Client: The target is a CsbD-like domain-containing protein from Actinomycetes.

Target sequence: MGIKDKISNEAEDLKGKTKEAAGKMTDNERLEAEGHMDQASAKAHKAGEKAKDTFDDAKDAATNAMRGRG

Starting binder: PSPPVRTVKLNIQRLIELGIIAVRAGDRESVEILADTARTIYRIVRGHSILRRPALTLVRIIEKAARSLSPKAVRRAVREFKELDRRIEALLNN

Predicted structure:
């Protein structure tokens, strides 16, 4: 099974789990957000903020299992 | 945070992990699949005050990586993924 197949399977699972979780959110959680959008008008998009980057050649983990070795 | 919110937190963190794998592999199709997934998750949770920002940031990181997988772009994407993971852990664990 190639990397694309693994990612595709995981992506499908994550979408399904997220839809299920959203269905369990209360009406207040959903309505509060919708009411804010209706009144606050357009979503405020902040211009990019330059984040300080740290060079860490000891930390290039694709997963948590690679922690501590590098 | 409520159980459904925690579930979405974990799903976002799983996507971060897959994103790092995909960009390091240089696999454009995988990055595009993850971008579509991140956009879907964002649309689902964009009304939630706590989840909206992390979900949007994830979309932006992956979309930027989808435009370029040069070595420099990959290093930047991995750095941004790790920073987002740190912020999610701090935000949703407290």
């Amino acid at each position: 099974m190639g990397i694309k197949d693994k990612i595709s399977n995981e992506a499908e699972d994550l979408k399904g789990k997220t839809k299920e979780a959203a269905g369990k959110m209360t009406d207040n959680e959903r309505l509060e957000a919708e009411g804010h959008m209706d009144q606050a008008s357009a979503k405020a998009h902040k211009a990019g903020e330059k984040a300080k980057d740290t060079f860490d050649d000891a930390k290039d983990a694709a997963t948590n299992a690679m922690r501590g070795r590098g | 945070p409520s159980p459904p919110v925690r579930t979405v937190k974990l799903n976002i963190q799983r996507l971060i992990e897959l994103g790092i794998i995909a960009v390091r592999a240089g696999d454009r199709e995988s990055v595009e699949i993850l971008a579509d997934t991140a956009r879907t998750i964002y649309r689902i949770v964009r009304g939630h005050s706590i989840l909206r920002r992390p979900a949007l940031t994830l979309v932006r990181i992956i979309e930027k990586a989808a435009r370029s997988l040069s070595p420099k772009a990959v290093r930047r994407a991995v750095r941004e993924f790790k920073e987002l993971d740190r912020r999610i852990e701090a935000l949703l664990n407290n």

Consultant: All structures and binding changes here come from a computational model that scores predicted interfaces, not from measurement.

Client: The first step mutates the binder with A22Y/Y42V. A22, in helix 1, grazes target I7, while Y42, in helix 2, has no lasting contact.

Consultant: The variant is inferior by the score. Y22 packs against target I3 and I7, but binder I33 loses target S8, and V42 stays off the interface. The bulky ring may gain one contact at another's expense.

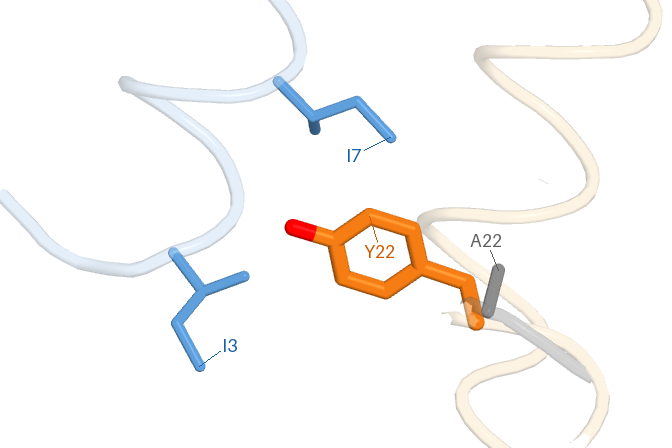
A22Y beside target I3 and I7, with the old side chain gray, the new one orange and target residues blue. The close-ups each come from a single predicted structure, whose polar contacts are dashed; the text follows the consensus of the predictions, so the two can differ.

Client: What about S2E/Y42L? S2, near the binder's N-terminus, only brushes target E29, and Y42 makes no steady contact.

Consultant: Also inferior. The pose moves, and neither new residue engages the target. Glutamate could be repelled by target E29, though losing Y42, common to both steps, might matter too.

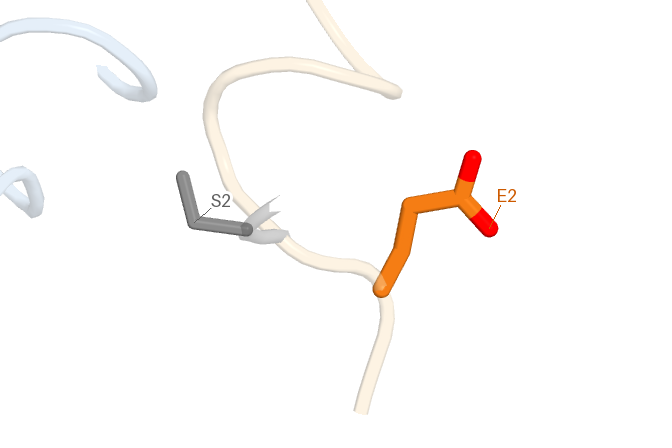
S2E, with no target residue close enough to draw.

Client: Next is S2H/V8W/A25F. S2 skims target E29; in helix 1, V8 skims target T18, A21 and M25, and A25 skims target I3.

Consultant: This is far inferior by the score, and the complex cannot be modelled confidently. Three small side chains become rings, so crowding is plausible.

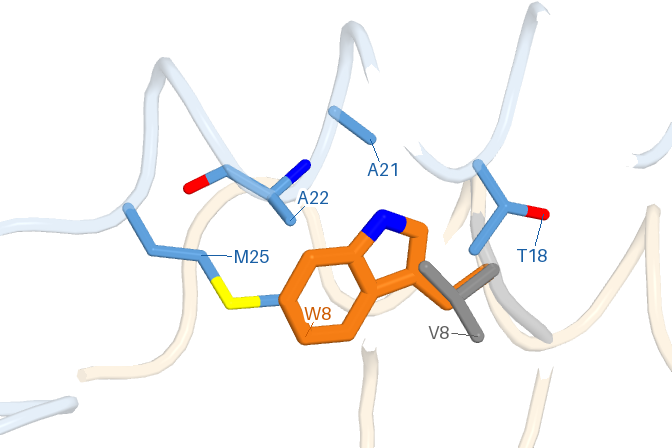
V8W on the parent's pose, near target T18, A21, A22 and M25.

Client: In helix 2, S30 rests on target I7 and T40 on target K15. How does S30A/T40I fare?

Consultant: It is inferior to the parent and has no reliable pose. Both mutations remove a hydroxyl, so this face may favor some polarity, though either could be responsible.

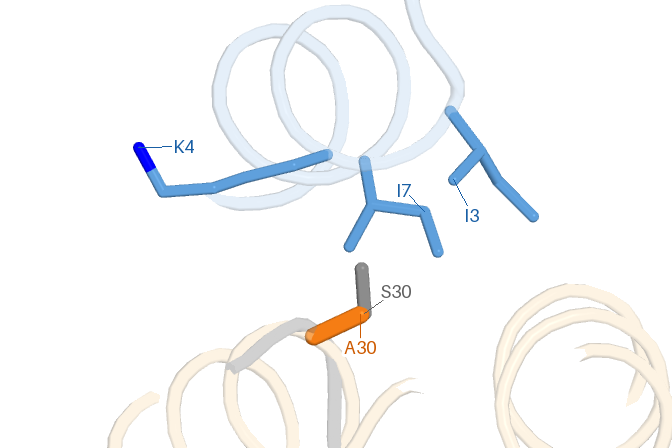
S30A on the parent's pose, near target I3, K4 and I7.

Client: And P4H/A22K? P4, early in helix 1, packs against target A21, K24 and M25; A22 lies just within reach of target I7.

Consultant: The score rates it inferior, with the binder's placement uncertain. Histidine may fit poorly where the compact proline sits. Lysine, like tyrosine earlier, may also be too large for position 22.

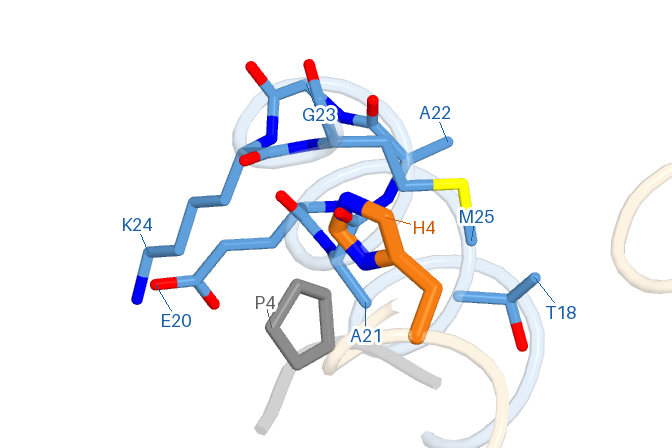
P4H on the parent's pose, with target residues including A21, K24 and M25.

Client: R24K/R52Q/K82Q changes helices 1, 3 and 4, at residues with no regular target contact.

Consultant: It is about level with the parent, which stays. The pose shifts and Q82 meets target M66, without evident benefit.

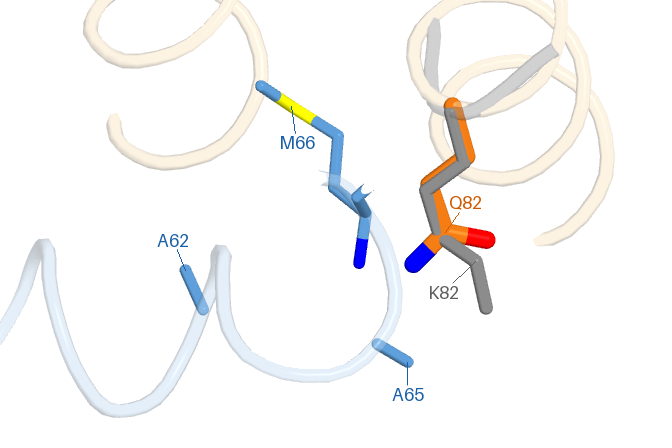
K82Q near target A62, A65 and M66.

Client: How about R14I/R24L? R14, in helix 1, forms a salt bridge with target E10 and lies against target L14. R24 is off the interface.

Consultant: That pair is far inferior and yields no trustworthy pose. Isoleucine cannot pair with the target's glutamate, making the lost bridge the likelier cause, although R24L is not excluded.

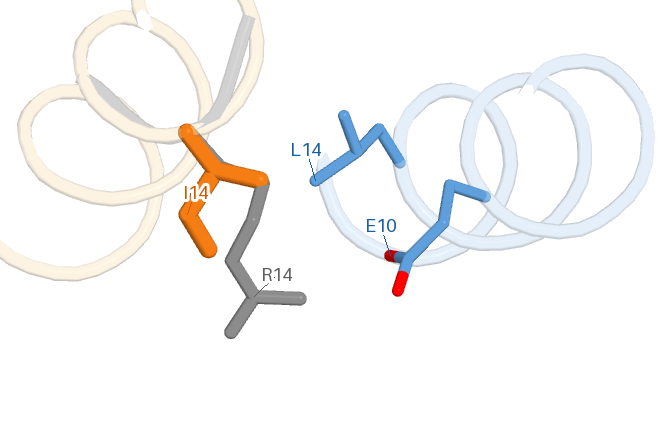
R14I on the parent's pose, beside target E10 and L14.

Client: Then V45A/R60K. V45, in helix 2, lightly touches target T18; R60, in helix 3, has no stable contact.

Consultant: By the score, it is inferior. The pose changes, and neither replacement holds a target contact. Valine's extra bulk may help support the helices around the site.

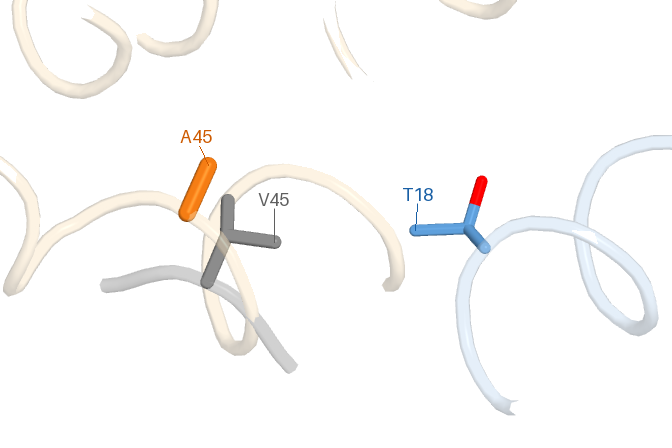
V45A near target T18.

Client: I20P/R46Q alters helices 1 and 2, where neither original residue consistently reaches the target.

Consultant: It comes out inferior. The new residues miss the target too, so contacts offer no explanation. Proline lacks a backbone amide hydrogen and may distort helix 1.

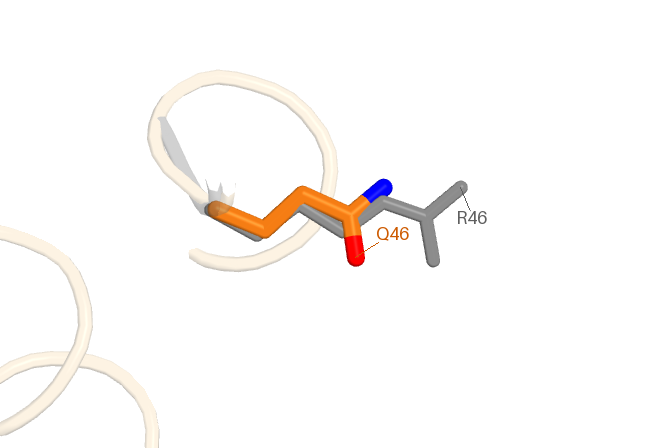
R46Q, with no target residue near enough to show.

Client: What of N11V/A25E, both in helix 1? N11 packs on target L14 and hydrogen bonds to target T18; A25 grazes target I3.

Consultant: This one is superior by the score and becomes the parent. In a shifted pose, V11 keeps target L14 but gives up the hydrogen bond, while E25 makes no steady contact. A small nonpolar side chain probably suits that leucine, though E25 could contribute.

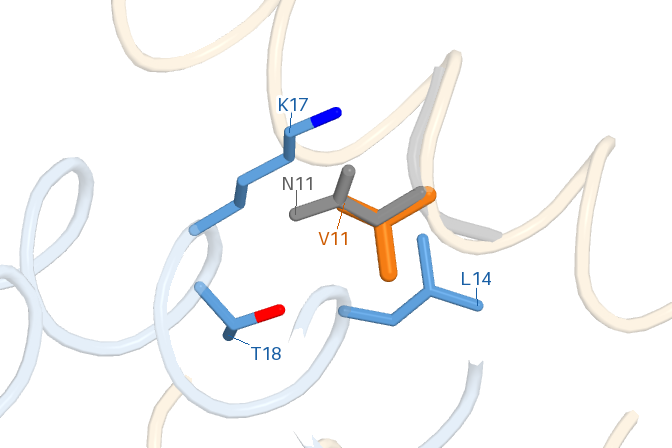
N11V beside target L14, K17 and T18.

Client: On that parent comes D27A/I33Q. D27, in a loop, brushes target I3 and K4; I33, in helix 2, packs against target K4 and S8.

Consultant: The two designs are roughly equal, so the parent stays. Q33 packs on target S8 and hydrogen bonds to it, but A27 loses touch and the pose moves. Binder I21 also loses target I3, and binder E29 its packing on target K4. Gains and losses seem to cancel.

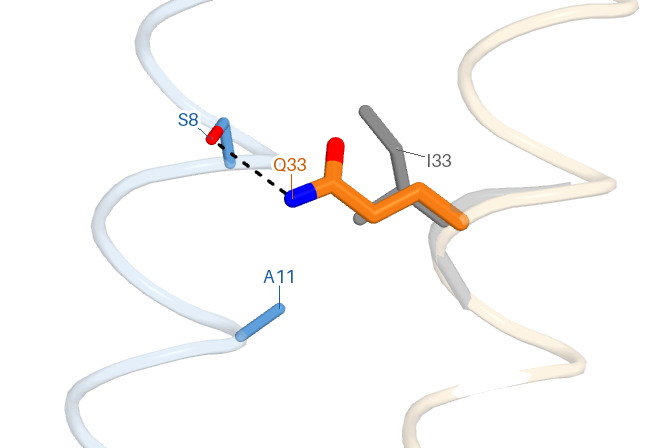
I33Q near target S8 and A11.

Client: E29D/I41V shortens two helix 2 residues. E29 packs on target K4 and forms a salt bridge with it; I41 sits against target T18.

Consultant: The score is essentially unchanged, and neither is kept. D29 and V41 preserve those contacts, suggesting that both sites tolerate one carbon less.

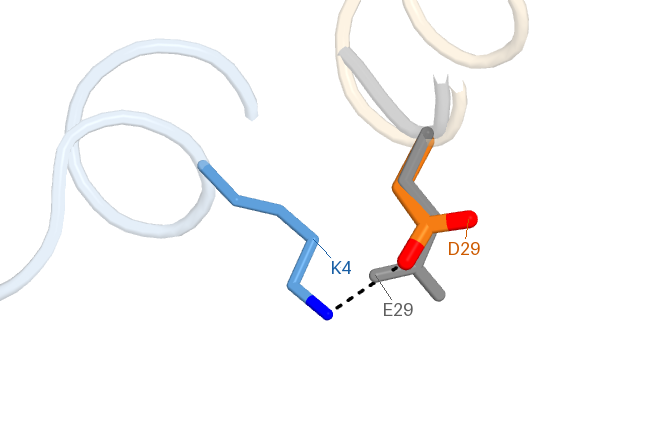
E29D beside target K4.

Client: And L15I/E29P? L15, in helix 1, packs against target L14, and E29 pairs with target K4.

Consultant: Another near tie leaves the parent in place. I15 only grazes target L14, while P29 packs on target K4 without a salt bridge. That bridge appears dispensable here, perhaps because proline is comfortable near a helix's start.

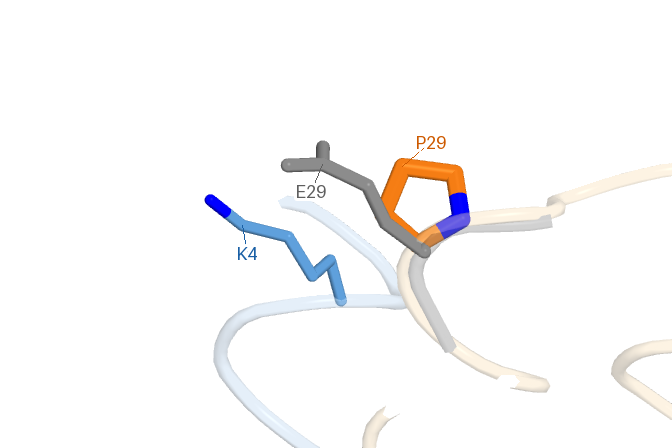
E29P beside target K4.

Client: V5L/L15V involves helix 1, where V5 skims target M25 and L15 rests on target L14.

Consultant: The result is far inferior, with no dependable pose. Valine may be too short to reach the target's leucine, which isoleucine only just does, but the larger L5 could also interfere.

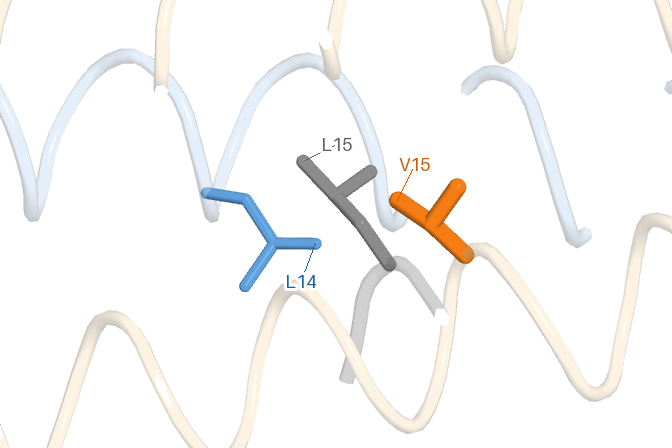
L15V on the parent's pose, near target L14.

Client: Next, V11L/L18M/L51A. V11 and L18, in helix 1, pack on target L14 and E10 respectively; L51, in helix 3, packs on target M25.

Consultant: It too is far inferior by the score, and the arrangement is unresolved. All three stay nonpolar, which suggests that size and shape matter, without showing at which position.

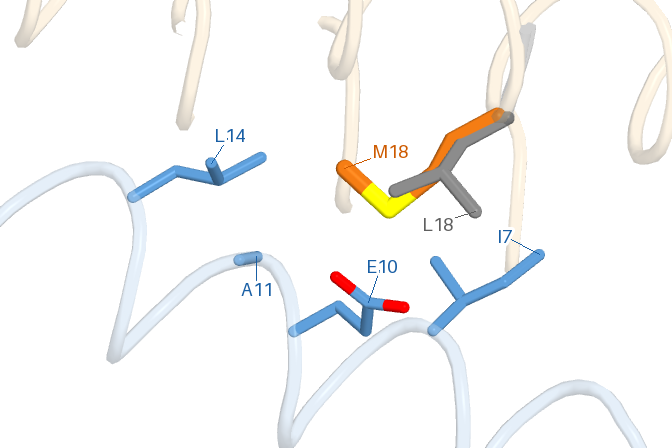
L18M on the parent's pose, near target I7, E10, A11 and L14.

Client: What happens with I41N/A73G? I41 packs against target T18, while A73, in helix 4, lies away from the interface.

Consultant: The variant is superior, and both mutations carry forward. N41 hydrogen bonds to target T18, and G73 remains out of contact. The amide plausibly supplies the polar partner that the threonine lost with N11V, though its effect is not isolated.

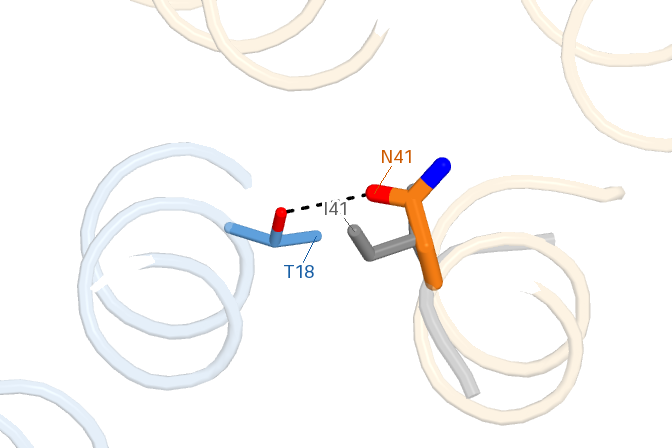
I41N beside target T18.

Client: Now R14K/E29L. R14 packs on target E10 and L14, with a salt bridge to the glutamate. E29 packs and pairs with target K4.

Consultant: The score finds it far inferior, and no pose is convincing. Lysine keeps the charge but lacks arginine's broad, hydrogen-bonding tip. Since proline was tolerated at 29, losing arginine seems the stronger suspect, though leucine may bring its own problem.

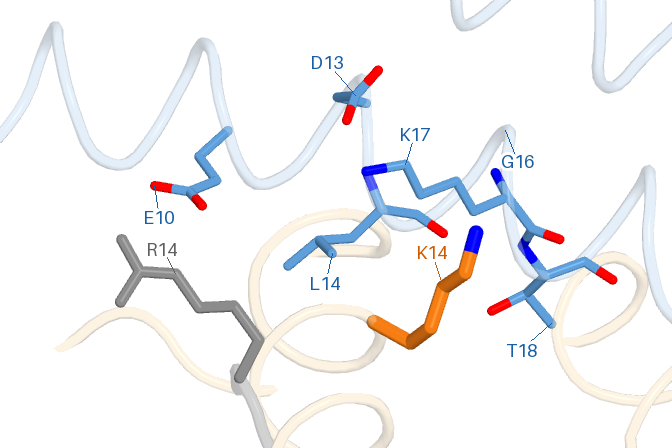
R14K on the parent's pose, with target residues including E10 and L14.

Client: Q13R/G26R/R43E changes helix 1, a loop and helix 2, all at positions without steady target contact.

Consultant: It scores about the same, and the parent stands. The new charges stay clear of the target, which probably explains their small effect.

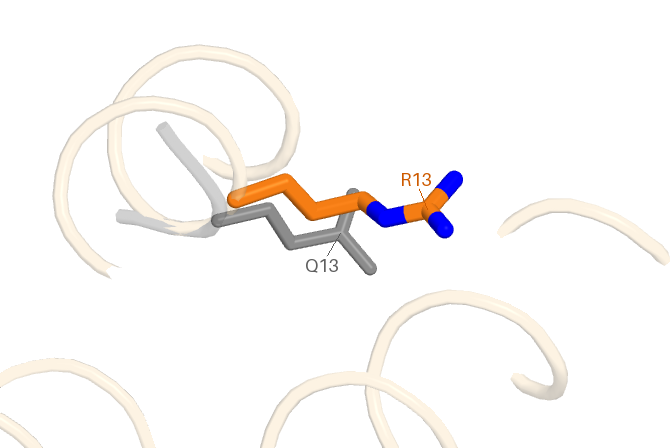
Q13R, with no target residue in drawing range.

Client: And T7A/K9L/E29D? In helix 1, T7 packs on target K17 and A21, while K9 has no lasting contact. E29 packs on target K4 and makes their salt bridge.

Consultant: This is superior by the score, and all three are kept. A7 only brushes target A21, L9 stays off the interface, and D29 retains both interactions with target K4. The contacts do not explain the gain. E29D was part of a tie earlier, so alanine and leucine, both good helix formers, may help by steadying helix 1.

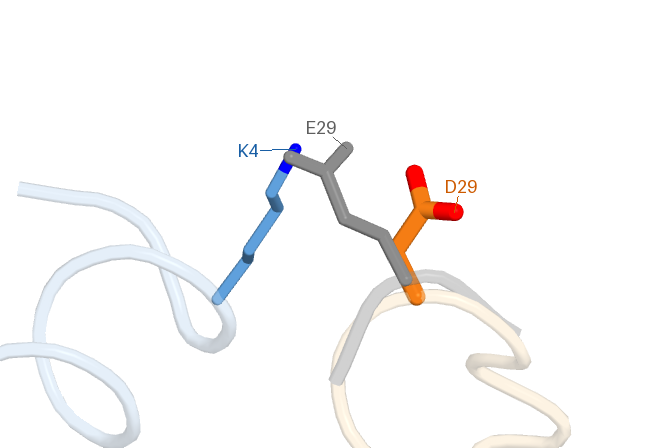
E29D next to target K4.

Client: Which design is best overall?

Consultant: That last one, carrying T7A/K9L/N11V/A25E/E29D/I41N/A73G. It is far superior to the start by the score, and its predicted interface is confident.

Final binder: PSPPVRAVLLVIQRLIELGIIAVREGDRDSVEILADTARTNYRIVRGHSILRRPALTLVRIIEKAARSLSPKGVRRAVREFKELDRRIEALLNN

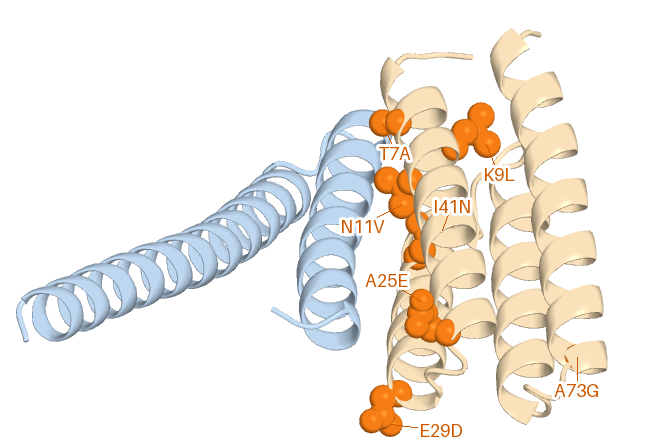
The final complex, target pale blue and binder pale orange, with side chains that differ from the start as orange spheres.

Client: What does this target want from a binder?

Consultant: The predictions favor two binder helices lying along the target's helical stretch from I3 to M25, with closely fitted nonpolar packing. Binder V11 and L15 cover target L14, I21 meets target I3, and S30 and L34 meet target I7. L18 rests on target E10, I33 on target K4 and S8, and I44 on target T18 and K19. Binder P4, H48 and L51 gather around target M25.

Polar target residues get matching partners: arginine at binder 14 for target E10, asparagine at 41 for target T18, and aspartate at 36 for target K15, against which binder T37 and T40 also pack. An acid at 29 suits target K4 but appears optional.

The predictions discourage replacing binder R14, shrinking L15 to valine or L51 to alanine, adding bulk at 4, 8 or 22, and placing proline inside helix 1. Each warning comes from combined mutations, so the blame on any single position remains an inference.